A nanobody against a bacterial LigD domain

A surface that mixes charged and oily side chains poses a chemical problem: a binder must cover the oily parts without stranding charges away from water or a partner. Here that surface belonged to a bacterial DNA polymerase LigD domain protein. No binder was made or tested, and all structures and binding effects are predictions.

The target sequence: MPLIEIARTKTKDEAMAALDTWRERYPAAADRLQPADVLVDGMRGPSSIWYRIRINLQHVPPDQRPRRRN

The starting nanobody: EVQLVESGGGLVEAGGSLRLSCVASGLEFKYADMAWFRQVPGQEREFVSHISRSDGKTYYADSVKGRFTISRDNAKNAMYLQMNELKPDDTAVYYCAAVQYSNRPSRRPSYYDFWGQGTQVTVSS

The predicted pose of the binder on its target:
């Protein structure tokens, strides 16, 4: 699965804001996503909870995907 | 377990008003996009209205625009549909629908993961 991580945040509200910012930055990719392509994880660390957002790009044509660095 | 429970349906004369409510439990309501659909027996579910989680932006089917108003109250885990100037063609079972972490509104029922059991609205001539 072509998963990318777009945010790590201390609060879920910050995670949702990052998701919204990502959608504005990559509108062509965002238009192709299905709800299940957005993965929001609550992560348990030693002393705190934090949140991770990953996007599954499986429905996004390769030419519309955000660029990656090698 | 996610539950969506609609209420407020009933019988009303044409030109009248009703207010539907949908109370949600078992999901993170403030991170959900919410929608109303309606269905007449023998027909597919029809999109009525959508309200977005992020900015509260609202969307309407052309047939209800100007007459219906969708709203939400995240503190009460509730969504509402104010229906004014009701017409006999508005007669249907109205369904509350939800999807979490949504990207954008959709008019397709398959986009929404959670559904209520529906409330009947009947508009007489």
């Amino acid at each position: 699965m072509p998963l990318i991580e777009i945010a790590r945040t201390k609060t879920k509200d910050e995670a949702m804001a990052a998701l919204d910012t990502w959608r504005e930055r990559y509108p062509a990719a965002a238009d192709r996503l299905q709800p299940a392509d957005v993965l929001v994880d609550g992560m348990r660390g030693p002393s705190s909870i934090w949140y991770r957002i990953r996007i599954n790009l499986q429905h996004v044509p390769p030419d519309q995907r955000p660029r990656r660095r090698n | 377990e996610v539950q969506l429970v609609e209420s407020g349906g009933g019988l009303v004369e044409a030109g009248g008003s009703l207010r539907l409510s949908c109370v949600a439990s078992g999901l993170e309501f403030k991170y959900a996009d919410m929608a109303w659909f309606r269905q007449v027996p023998g027909q597919e579910r029809e999109f009525v209205s959508h309200i977005s989680r992020s900015d509260g932006k609202t969307y309407y089917a052309d047939s209800v625009k100007g007459r219906f108003t969708i709203s939400r109250d995240n503190a009460k885990n509730a969504m509402y549909l104010q229906m004014n100037e009701l017409k006999p063609d508005d007669t249907a079972v109205y369904y509350c629908a939800a999807v979490q972490y949504s990207n954008r509104p959709s008019r397709r029922p398959s986009y929404y993961d959670f559904w209520g059991q529906g409330t009947q609205v009947t508009v007489s001539s």

Numbering runs sequentially along each chain, without an antibody scheme. Every mutation was in the binder, and each design was built on and compared with the current lead, initially the starting nanobody.

We begin with R53H and Y111N, for which predicted affinity was compromised. Arg53, in CDR2, had formed a salt bridge with the target's Asp20, and Tyr111, in CDR3, had rested on its Pro35. Mostly neutral histidine and small, polar asparagine seemed poor substitutes, but the variant could not be placed reliably.

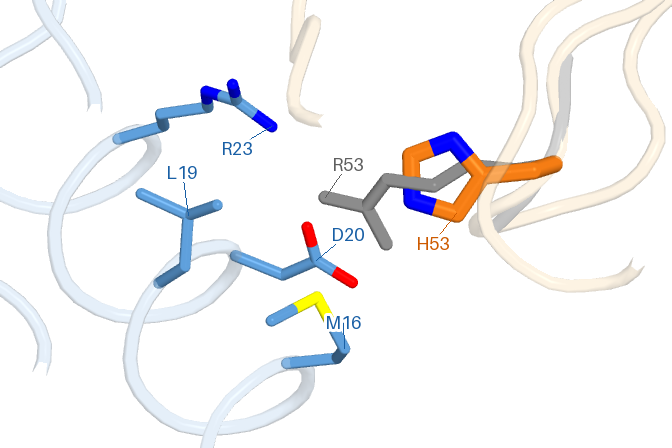
R53H near target Met16, Leu19, Asp20 and Arg23, overlaid on the earlier pose, with the old side chain gray, the new orange and target residues blue. In every panel, a dashed line is a polar contact in that particular model; a bond that most other predictions lack is treated as absent in the text.

With E28Q and S102T present, the binder's modelled hold loosened. Glu28, in CDR1, had paired with the target's Lys12, and Ser102 had made a backbone hydrogen bond with its Arg23. No convincing pose emerged, though glutamine would have given up the charge attraction.

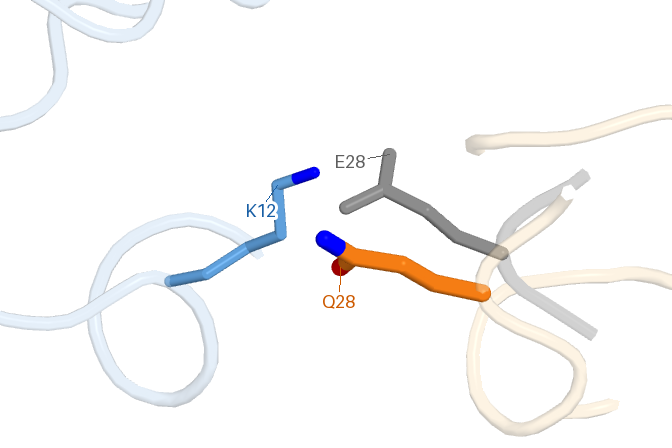
E28Q beside target Lys12.

Combining E28Q, Y31E and S54G was a predicted loss for binding. The binder's Tyr31 had lain against target Lys12 and Met16 and hydrogen-bonded to Asp13, while Ser54 only grazed target Asp20. The pose was uncertain, but glutamate plausibly brought repulsion from Asp13 as well as removing the ring.

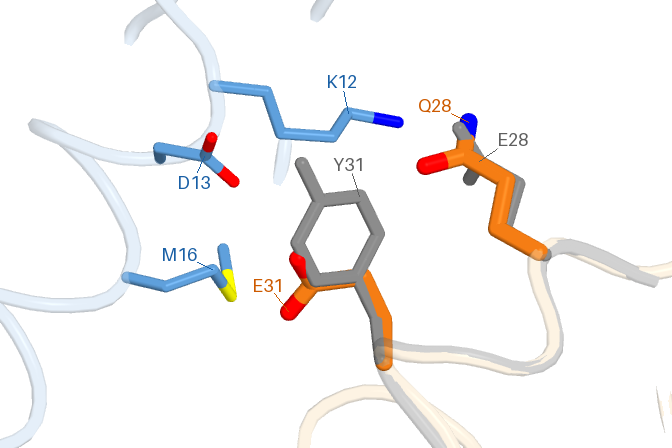
Y31E and E28Q, overlaid on the earlier pose, with target Lys12, Asp13 and Met16.

After Y31R and R104Y, computed binding was reduced, again without a dependable pose. Besides replacing the binder's Tyr31, this removed Arg104, which had held the target's Asp31 through packing, a salt bridge and a hydrogen bond to its backbone. Tyrosine could not supply that charge.

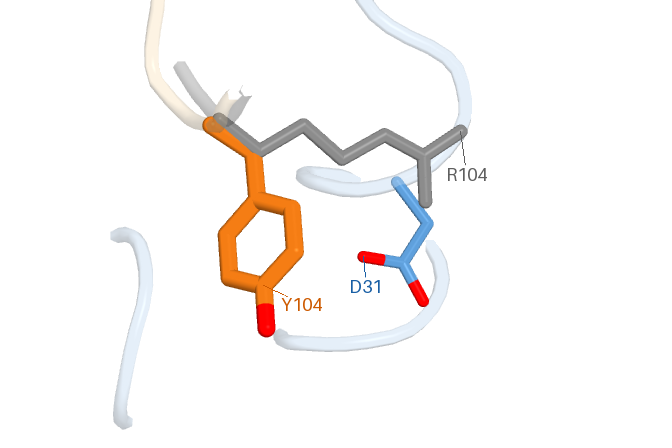
R104Y, overlaid on the earlier pose, beside target Asp31.

The binder with D55R, R104K and D113Q was expected to bind more avidly, and became the current lead. Arg55 reached the target's Glu24, where aspartate had made no steady contact, and the binder's Ser54 gained a hydrogen bond to Asp20. Lys104 kept only the bond to the backbone of target Asp31, and position 113 stayed out of contact. Shedding two negative charges probably suited this acid-rich site, although no mutation was isolated.

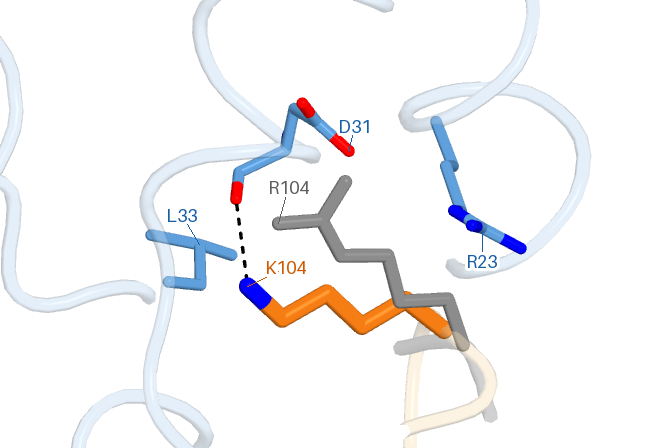
R104K with target Arg23, Asp31 and Leu33.

For Y31R with R53K, predicted affinity was severely compromised. Lysine kept the charge that had paired Arg53 with target Asp20, but with shorter reach, and Tyr31 again lost its ring. Without a trustworthy pose, the blame could not be divided.

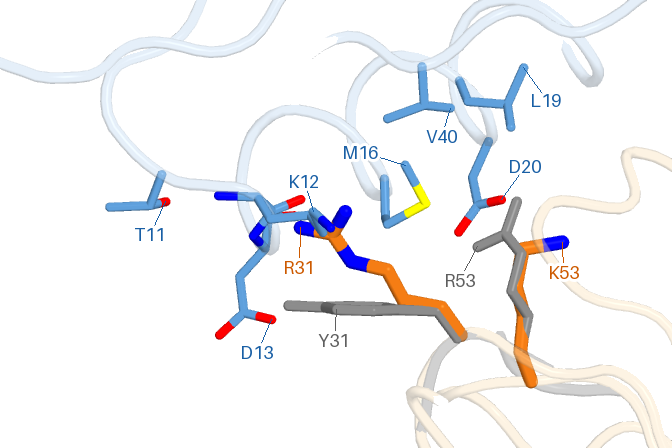
Y31R and R53K, overlaid on the earlier pose, with target Thr11, Lys12, Asp13, Met16, Leu19, Asp20 and Val40.

Once E28D, R53W and S54N were introduced, the grip was predicted to slacken. They shortened the acid facing target Lys12 and replaced both the salt-bridge and hydrogen-bond partners of target Asp20. Those pairings may have suffered, but the model found no clear placement.

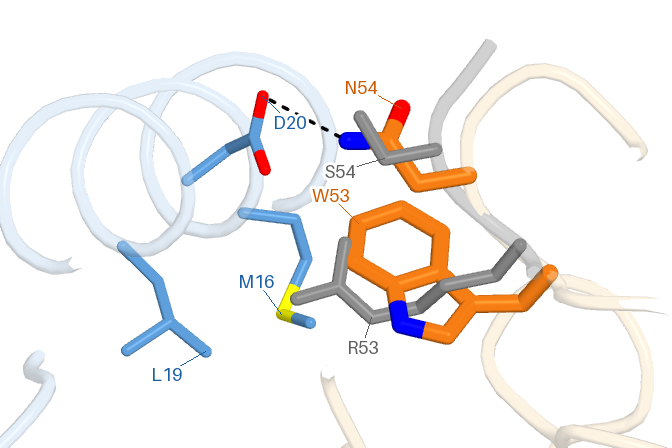
R53W and S54N with target Met16, Leu19 and Asp20.

S102A with Y111W was a computed gain, and both were carried forward. Tryptophan lay on the target's Pro35 as tyrosine had, perhaps helped by its broader ring. Ala102 brushed target Arg23, where serine had by then no steady contact, and a backbone hydrogen bond with Arg23 shifted from the binder's Asn103 to Tyr101.

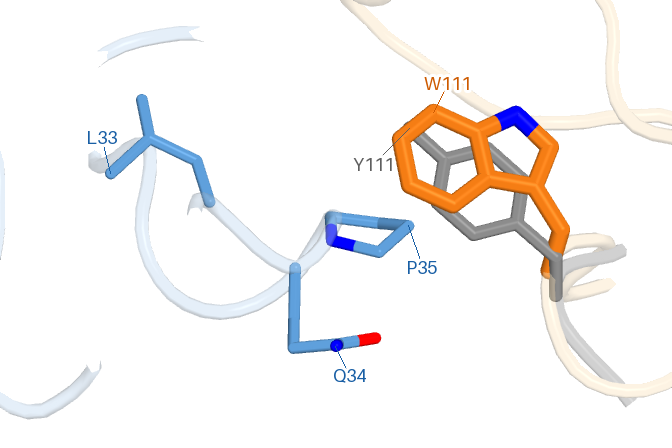
Y111W with target Leu33, Gln34 and Pro35.

Following Y101L and N103T, modelled binding fell. Tyr101 had packed against the target's Met16 and Val40, hydrogen-bonded to Lys12 and made that backbone bond with Arg23. Leucine touched Met16 and Val38 but made neither bond. Thr103, replacing a marginal contact, formed backbone-mediated bonds with target Arg23 and Ala30, apparently too little compensation.

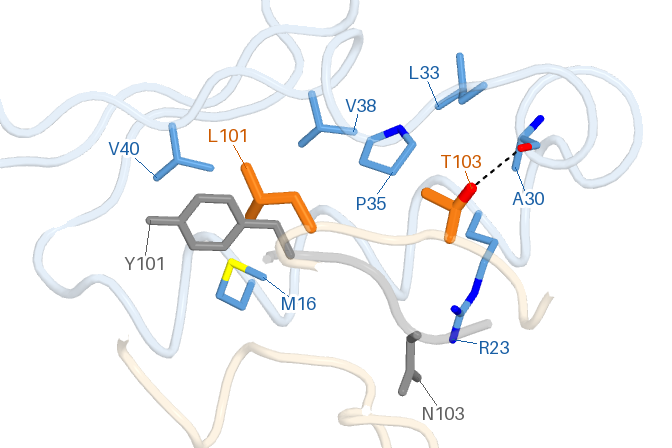
Y101L and N103T with target Met16, Arg23, Ala30, Leu33, Pro35, Val38 and Val40.

With A32S and S54R, the binder was expected to bind less avidly than the current lead. Position 32 made no steady contact either way. Where Ser54 had skimmed target Asp20, arginine packed against it and formed a salt bridge with Glu24. These favorable-looking contacts did not explain the decline.

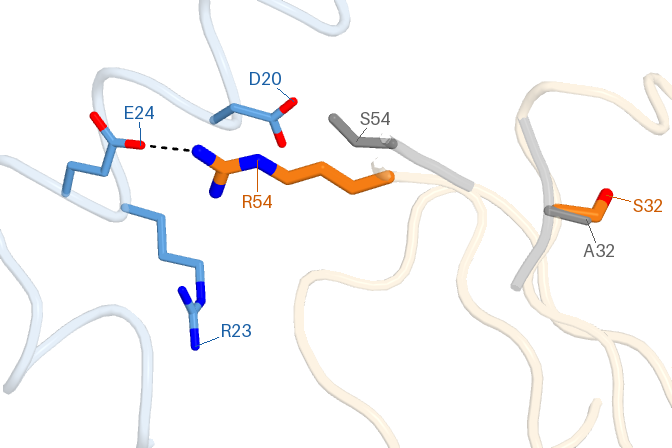
S54R and A32S with target Asp20, Arg23 and Glu24.

Predicted affinity for Y31F, R53Q and Y101S was badly compromised, and no credible pose remained. Together they removed the hydroxyl facing target Asp13, the charge facing Asp20 and the ring covering Met16 and Val40, probably weakening several anchors at once.

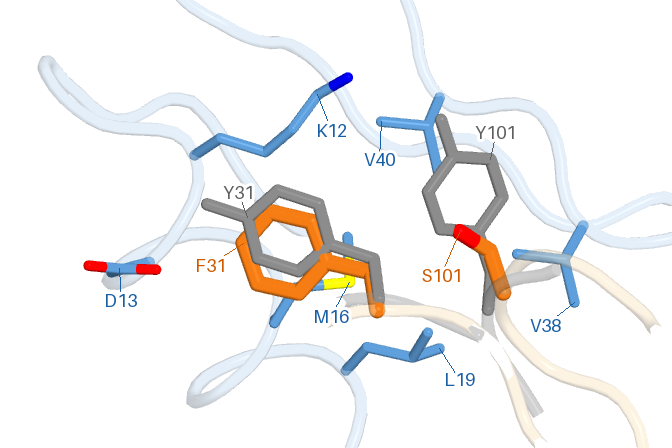
Y101S and Y31F, overlaid on the earlier pose, with target Lys12, Asp13, Met16, Leu19, Val38 and Val40.

Given R53Y, N103G and W111F, the computed hold weakened. Tyr53 packed against target Met16, Asp20 and Arg23 and bonded to the helix backbone, but lacked arginine's salt bridge. Phe111 merely skimmed target Pro35. Gly103 made a backbone bond with Arg23, and the binder's Asp33 paired with that residue, while Lys104 lost a salt bridge the lead had made to target Asp31. The new contacts apparently did not repay these losses.

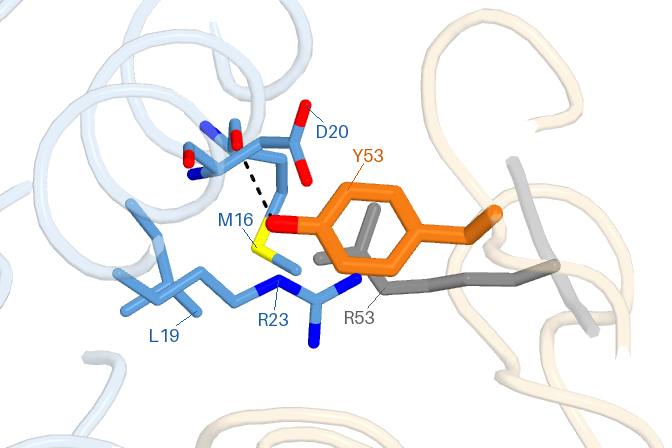
R53Y with target Met16, Leu19, Asp20 and Arg23.

A32S, S52T and S54R together were a predicted gain, giving a new current lead. Arg54 now formed salt bridges with both Asp20 and Glu24 on the target, while positions 32 and 52 made no steady contact. Only S52T distinguished this design from the earlier, unfavorable pair, so threonine may have helped indirectly by positioning CDR2.

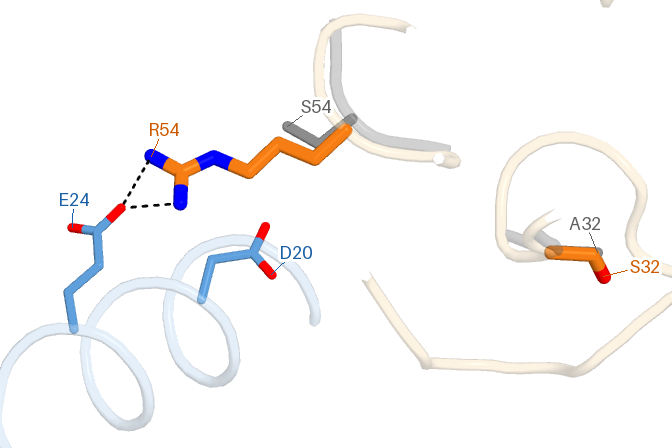
S54R and A32S with target Asp20 and Glu24.

After K30I, Y31N and K104R, predicted binding dropped sharply. Isoleucine lost the salt bridge between the binder's Lys30 and target Asp13. Asn31 kept only the contact with target Met16, so Asp13 lost both partners, a likely cost. Arg104 bonded to the backbone of target Asp31 without lysine's salt bridge, and Arg54 let go of Glu24.

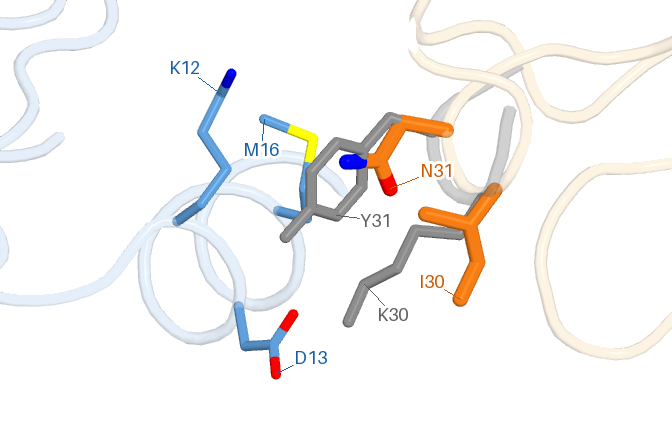
Y31N and K30I with target Lys12, Asp13 and Met16.

A binder carrying R54S, R55G and W111Y was expected to bind less avidly. Ser54 barely reached target Asp20, surrendering both of arginine's salt bridges, the most visible loss. Arg55 no longer had a steady contact to lose, and Tyr111 still packed on target Pro35.

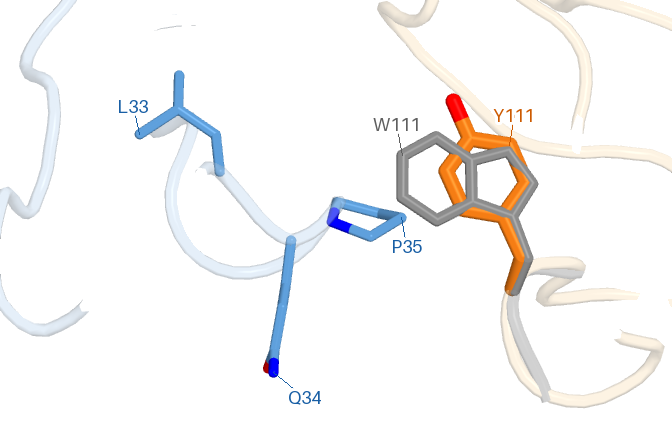
W111Y with target Leu33, Gln34 and Pro35.

For E28L, Y31W and N103D, computed affinity was heavily compromised. Leu28 touched target Lys12 but lost the salt bridge. Trp31 preserved tyrosine's contacts, and Asp103, like asparagine, only grazed target Arg23. The lost charge pair and an extra acid near an acidic surface may have mattered, but the contacts did not fully explain so large a fall.

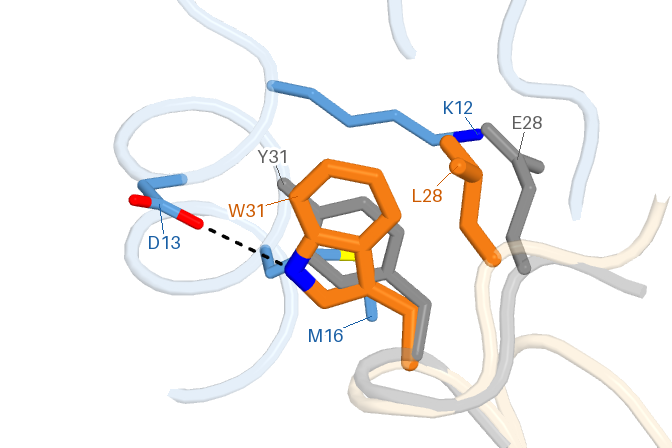
Y31W and E28L with target Lys12, Asp13 and Met16.

The best design overall therefore carried A32S, S52T, S54R, D55R, S102A, R104K, Y111W and D113Q. It was predicted to bind far better than the start, with moderate confidence in its interface.

Its sequence: EVQLVESGGGLVEAGGSLRLSCVASGLEFKYSDMAWFRQVPGQEREFVSHITRRRGKTYYADSVKGRFTISRDNAKNAMYLQMNELKPDDTAVYYCAAVQYANKPSRRPSWYQFWGQGTQVTVSS

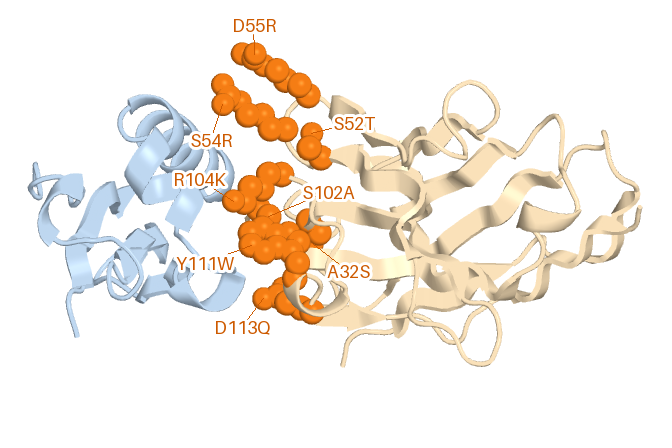
The final complex, with the target pale blue, the binder pale orange and side chains differing from the start as orange spheres.

So what did this target want? The predictions favored aromatic packing surrounded by matched charges. Binder Tyr31 and Tyr101 covered the target's Met16 while hydrogen-bonding to Asp13 and Lys12 respectively, and Trp111, alongside Val99, covered Pro35. Binder Glu28 met target Lys12, Lys30 met Asp13, and Lys104 met Asp31. Arginines at binder positions 53 and 54 served the target's acidic Asp20 and Glu24, with Arg54 favored in the company of Thr52.

The predictions disfavored removing those charges, shrinking those rings or adding acids near the target's own. Every design that replaced the binder's Glu28, Tyr31, Arg53 or Tyr101 fared worse, although always with other mutations present, so these preferences remained inferences.